The target is a TraR/DksA family transcriptional regulator from Cytomitobacter. Its site is mostly helical and mixes aromatic and aliphatic side chains with polar and charged ones.

Target sequence: MNKLDKKTILAFKVKLEKMKHELTIEIQQNASQYYKERSSEELEHITNSLNDEIFIAEQNKKAEMLKQIQFALLRIKNGVYGICPKTGELINIARLKANPTALCNIKSQPNQEKNFTYSRHFNNI

Starting minibinder, 77 residues: MSKSEEKLVEVIEEVFEALENGDIEKMSELLEKLAKIMKNMDKDTAEKIIKKTGNSPAVKIVMIILFALVEAFLKDD

At the start, the binder's first two helices meet the target around Gln28 and Tyr35, while its fourth runs from target Arg38 and Phe55 toward Leu66. Every structure and effect on binding described here comes from computation, not experiment. Each design adds mutations to the parent, the best binder so far.

Q: Does binding survive Met27Lys/Phe73Ala intact?

A: No, predicted binding weakens greatly, and the parent stays. In the parent, binder Met27 rests against target Gln28, and binder Phe73 against target Thr24. The variant cannot be placed reliably on the target. Adding a charge and removing a ring may disrupt nonpolar packing, but neither mutation can be blamed alone.

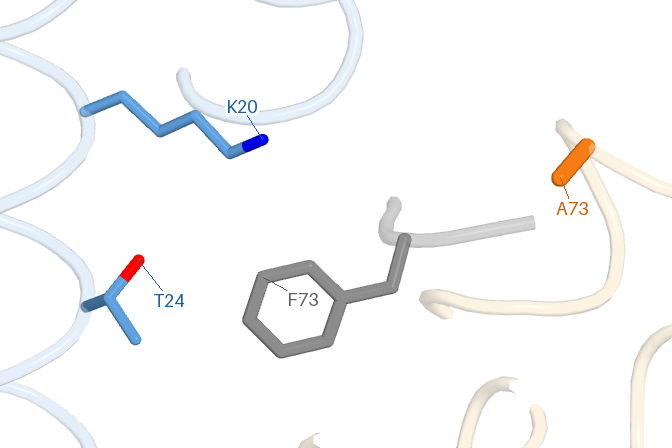
Phe73Ala overlaid on the parent's pose near target Lys20 and Thr24, with the old side chain gray, the new one orange and target residues blue. The close-ups each come from a single predicted structure, whose polar contacts are dashed; the discussion ignores those that don't recur across predictions.

Q: What happens to binding in the Pro57Arg/Ala72Val variant?

A: It is predicted to go up, and this design becomes the parent. In the binder's fourth helix, Pro57 only grazes target Arg38, whereas Arg57 forms a salt bridge with target Asp52 and touches Thr47. Binder Val72 keeps alanine's contact with target Leu66 and adds packing and a backbone hydrogen bond to Gln70. Charge pairing, fuller packing or both could explain the gain.

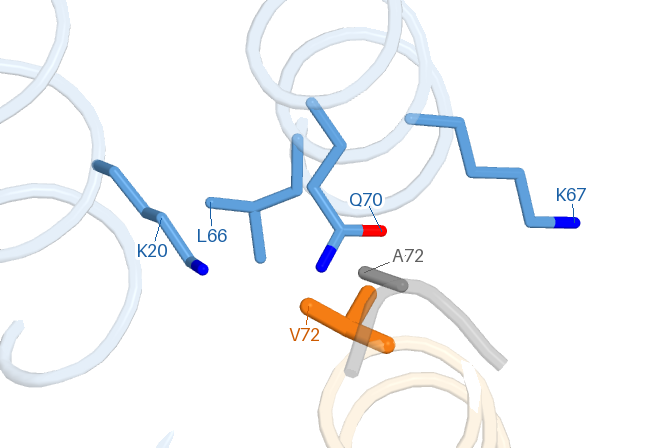
Ala72Val beside target Lys20, Leu66, Lys67 and Gln70.

Q: Could Glu20Ile/Leu69Phe cost the binder some of its grip on the target?

A: Yes, the modelled grip loosens sharply, so neither mutation is kept. Binder Glu20 lies against target Tyr35 in the parent, and binder Leu69 nestles among target Thr24, Ile27 and Gln28. A rigid ring may be too bulky there, though the variant yields no dependable pose to check.

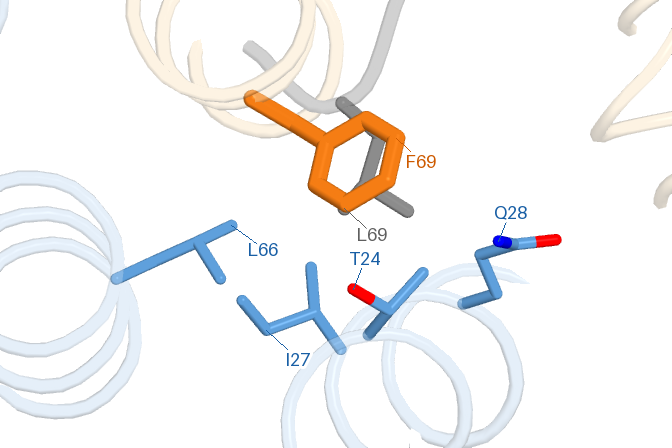
Leu69Phe among target Thr24, Ile27, Gln28 and Leu66.

Q: Does Ser28Thr/Leu69Ile improve binding to the target?

A: Yes, predicted binding improves, and both mutations carry forward. Thr28, in the binder's second helix, retains serine's hydrogen bonds to target Gln28. Binder Ile69 meets the same target residues as leucine, while Val72 loses its backbone bond to target Gln70. These contacts do not explain the gain; the beta-branched side chains may simply fit more snugly.

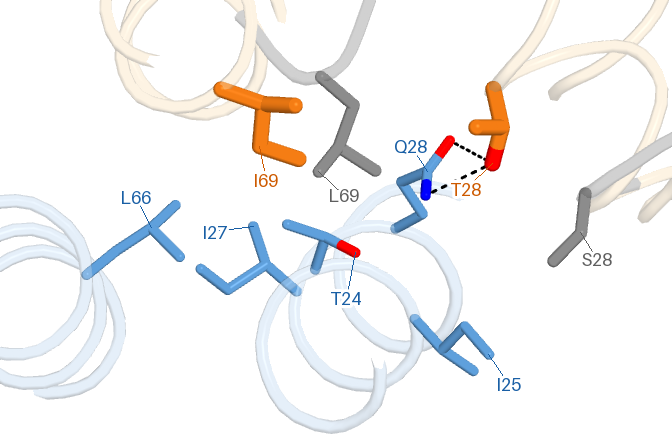
Leu69Ile and Ser28Thr with target Thr24, Ile25, Ile27, Gln28 and Leu66.

Q: Does binding survive Lys43Glu/Val59Gln intact?

A: Yes, and it is predicted to improve, making this the new parent. In the binder's third helix, Lys43 has no lasting partner, but Glu43 lies against target Tyr118. In the fourth, Val59 only brushes target Tyr35, whereas the longer Gln59 packs against it and forms a hydrogen bond. Binder Val62 also gains contact with target Ala31. Either tyrosine contact could contribute.

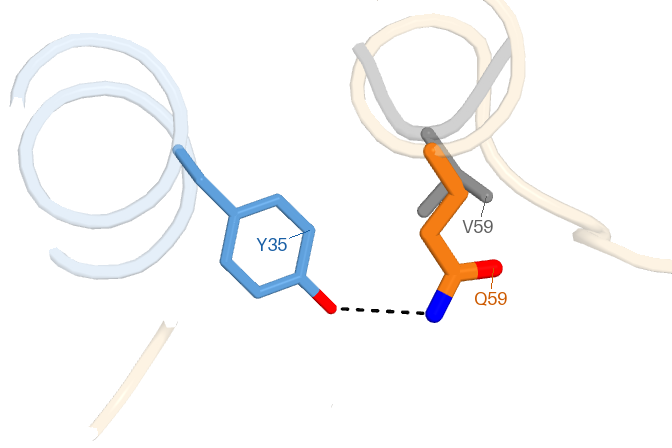
Val59Gln next to target Tyr35.

Q: What happens to binding in the Phe16Ala/Arg57His variant?

A: It is expected to fall steeply, and the parent stands. Binder position 16 only skims target Tyr35 with either side chain. Binder His57 trades the salt bridge with target Asp52 for a hydrogen bond, plausibly a weaker link because histidine is mostly uncharged. Hydrogen bonds to target Tyr35 and His121 also vanish. Losing the phenylalanine could additionally unsettle the binder's own fold.

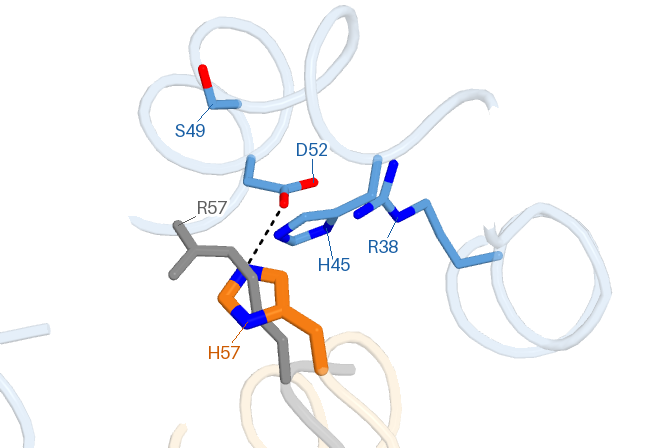
Arg57His near target Arg38, His45, Ser49 and Asp52.

Q: Could Glu13Leu/Ala58Glu cost the binder some of its grip?

A: No, the computed grip stays about as before, and the parent is retained. Position 13, in the binder's first helix, makes no stable target contact either way. Binder Glu58 keeps alanine's contact with target Arg38 and also reaches Tyr34 and Tyr35. The cost of partly burying a carboxylate may offset that extra packing.

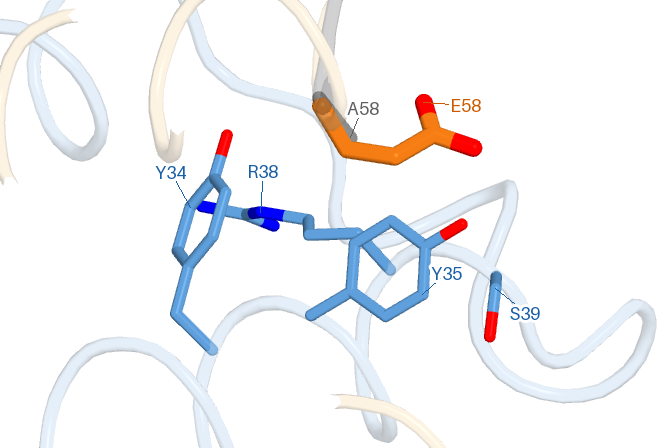
Ala58Glu beside target Tyr34, Tyr35, Arg38 and Ser39.

Q: Does Gln59Phe/Val72Lys improve binding to the target?

A: No, it makes predicted binding much worse and is dropped. Binder Phe59 still touches target Tyr35 but cannot supply glutamine's hydrogen bond. Binder Lys72 keeps valine's contacts with target Leu66 and Gln70 and adds target Lys67, a like charge. Binder Glu47 also loses its bond to target His121. Both mutations are plausible contributors.

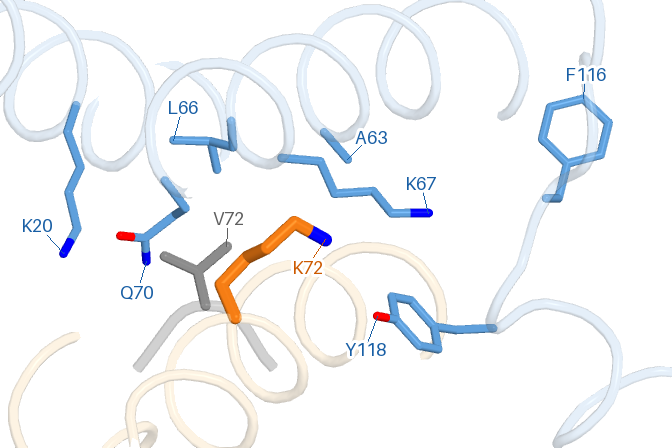
Val72Lys with target residues including Lys20, Leu66, Lys67 and Gln70.

Q: Does binding survive Ile24Glu/Ile50Asp intact?

A: No, it is predicted to weaken severely, so the parent remains. In the parent, binder Ile24 sits against target Ile25, Gln28 and Gln29, and binder Ile50 against target Phe122. No trustworthy bound arrangement emerges for the variant. Carboxylates, which favor water, are probably poor substitutes at these packing positions, although their separate effects are unknown.

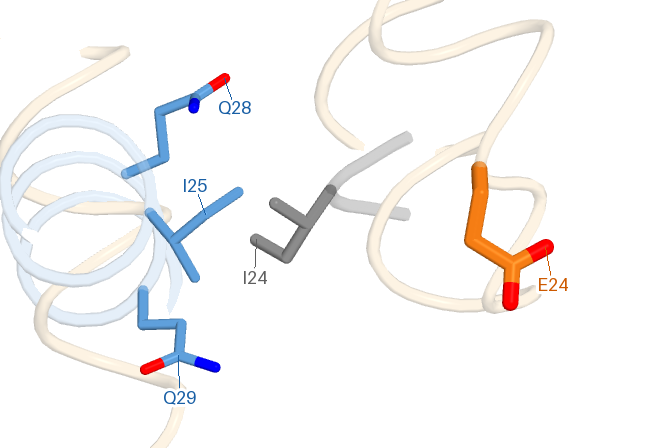
Ile24Glu overlaid on the parent's pose near target Ile25, Gln28 and Gln29.

Q: What happens to binding in the Val72Lys/Lys75Arg variant?

A: It is predicted to go down, and the design is set aside. Binder Lys72 gives up valine's contact with target Leu66 and approaches the positive charge of target Lys20. Binder Arg75 loses lysine's contact with target Asn115, and binder Asp76 its hydrogen bond to target Gln70. Both designs containing Lys72 fare poorly, suggesting repulsion, but neither tests it alone.

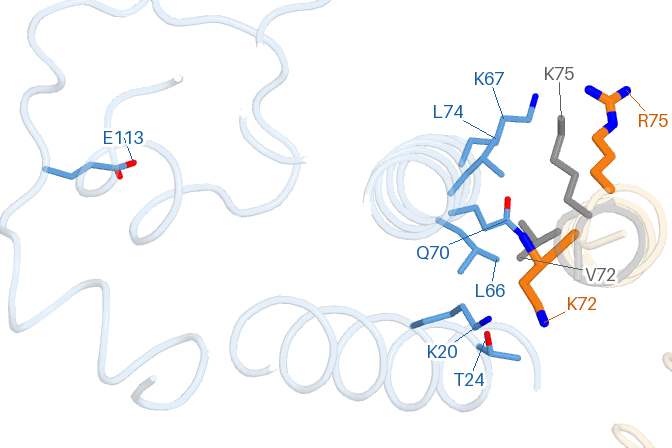
Val72Lys and Lys75Arg with target residues including Lys20, Leu66, Gln70 and Glu113.

Q: Could Glu20Tyr/Val72Phe cost the binder some of its grip?

A: No, the modelled grip holds about level, and the parent is unchanged. Binder Tyr20 leans on target Tyr35, as glutamate does. Binder Phe72 retains target Leu66 and Gln70 and extends to Lys67, so there appears to be room for a large uncharged side chain. Contacts gained and lost elsewhere may balance out.

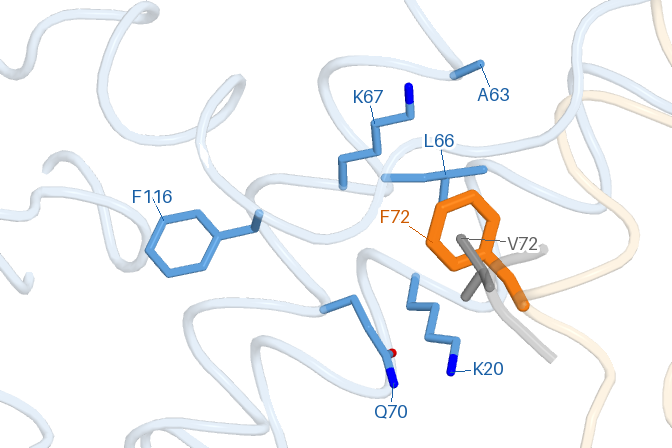
Val72Phe with target residues including Leu66, Lys67, Gln70 and Phe116.

Q: Does Val72Ile/Asp76Glu improve binding to the target?

A: No, the prediction is roughly neutral, and neither mutation is adopted. Binder Ile72 touches target Leu66 and Gln70, just as valine does. In the binder's terminal loop, Glu76 preserves the salt bridge to target Lys20 but loses the hydrogen bond to Gln70. These conservative swaps seem to keep the chemistry that matters.

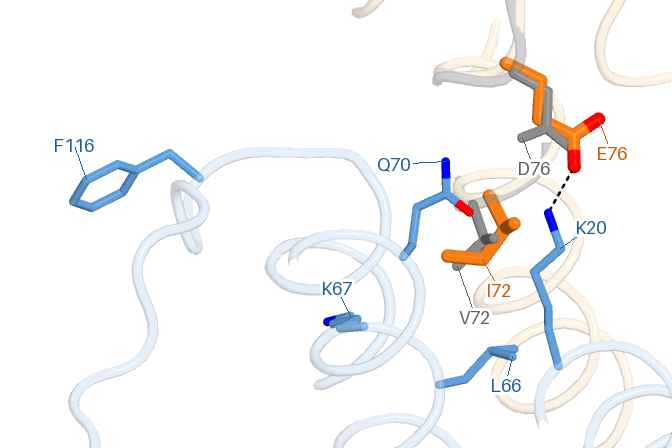
Val72Ile and Asp76Glu near target Lys20, Leu66, Lys67, Gln70 and Phe116.

Q: Does binding survive Glu20Arg/Glu47Asp intact?

A: Yes, it is computed to be about the same, so the parent stays. Binder Arg20 maintains contact with target Tyr35 and adds a hydrogen bond to it. The shorter binder Asp47 scarcely reaches target His121 and loses glutamate's hydrogen bond. The changes may cancel, or each may matter little.

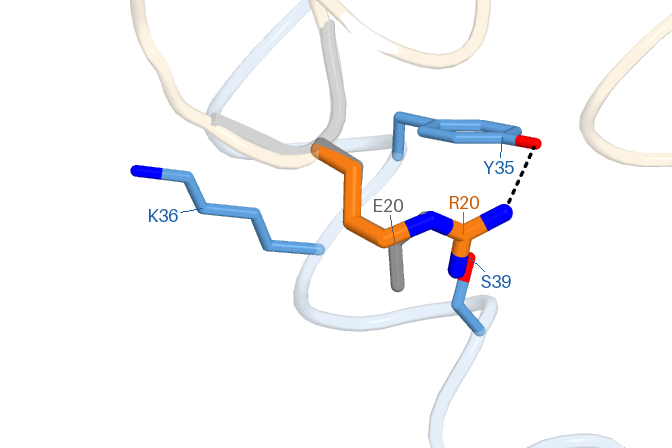
Glu20Arg beside target Tyr35, Lys36 and Ser39.

Q: What happens to binding in the Thr28Phe/Phe73Met variant?

A: It is expected to stay put, and the parent is kept. Binder Phe28 replaces threonine's hydrogen bonds to target Gln28 with packing against target Thr24 and Gln28. A new backbone bond between binder Ile24 and target Gln28 may help compensate. Binder Met73 has no consistent partner, but Phe73 only grazes target Lys20 in this parent, leaving little to lose.

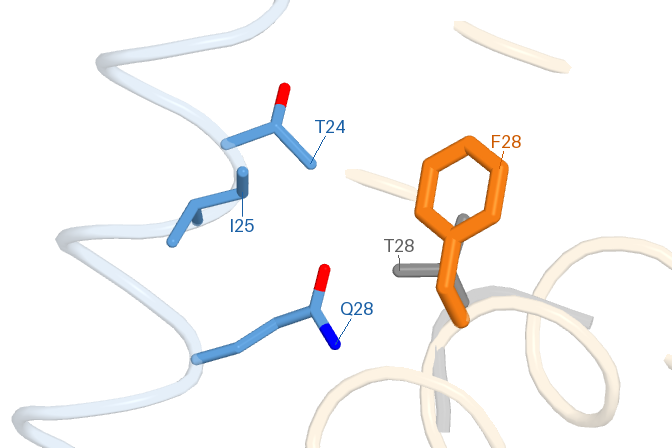
Thr28Phe next to target Thr24, Ile25 and Gln28.

Q: Could Ala68Pro/Lys75Leu cost the binder some of its grip?

A: Yes, the predicted grip loosens, and both mutations are discarded. Binder Pro68 still touches target Ala63, while binder Leu75 exchanges target Asn115 for Gln70 and Phe116. The binder shifts, losing hydrogen bonds to target Tyr35 and His121. Proline lacks a backbone hydrogen-bond donor and may distort the fourth helix, though its effect is not isolated.

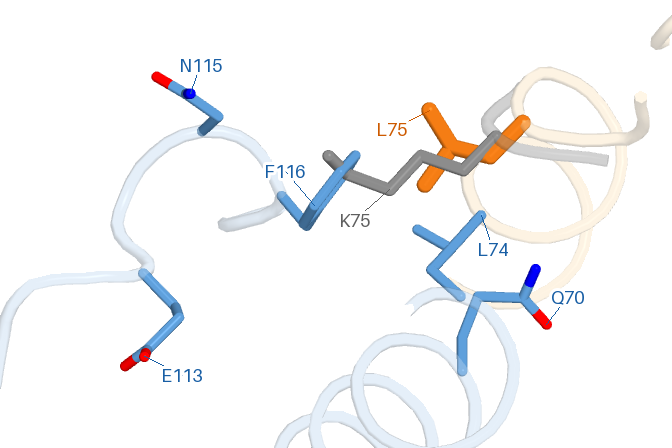
Lys75Leu near target Gln70, Leu74, Glu113, Asn115 and Phe116.

Q: Does Met27Thr/Ile64Arg improve binding to the target?

A: No, it is predicted to be roughly neutral and is not carried forward. Binder Thr27 keeps methionine's contact with target Gln28. Binder Arg64 gives up isoleucine's packing against target Phe122 and Ile125 and only brushes target Ile56. The contacts do not clearly explain why that loss is tolerated.

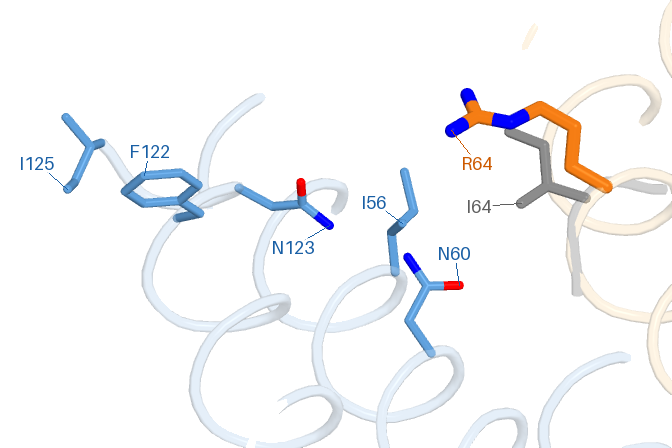
Ile64Arg among target Ile56, Asn60, Phe122, Asn123 and Ile125.

The best design overall is Ser28Thr/Lys43Glu/Pro57Arg/Val59Gln/Leu69Ile/Ala72Val. It is predicted to bind far better than the starting binder, and its interface is modelled with confidence.

Final sequence: MSKSEEKLVEVIEEVFEALENGDIEKMTELLEKLAKIMKNMDEDTAEKIIKKTGNSRAQKIVMIILFAIVEVFLKDD

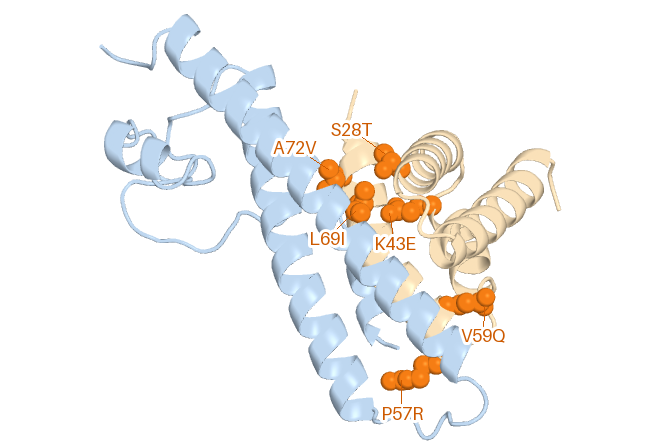
The whole final complex, with the target pale blue, the binder pale orange and side chains that differ from the start as orange spheres.

The predictions favor a binder whose fourth helix presents a nonpolar face: Ile61, Val62 and Ile65 around target Tyr34, Tyr35 and Phe55, Ile69 against target Thr24 and Ile27, and an uncharged residue at 72 against target Leu66. Valine, isoleucine and phenylalanine all appear acceptable at 72. Binder Ile24 and Ile50 extend the packing to target Ile25 and Phe122.

Around this face, the favored design supplies matched polar partners: Arg57 for target Asp52, Gln59 for target Tyr35, Glu71 for target Lys67 and an acid at 76 for target Lys20. Binder Glu43 adds contact with target Tyr118, and binder position 28 seems able to meet target Gln28 through either hydrogen bonds or packing.

Because the mutations come in pairs, the cautions are inferences. The predictions argue against acids at binder positions 24 and 50, lysine at 27 or 72, phenylalanine at 59 or 69, histidine at 57, proline at 68, and trimming Phe16 or Phe73 to alanine.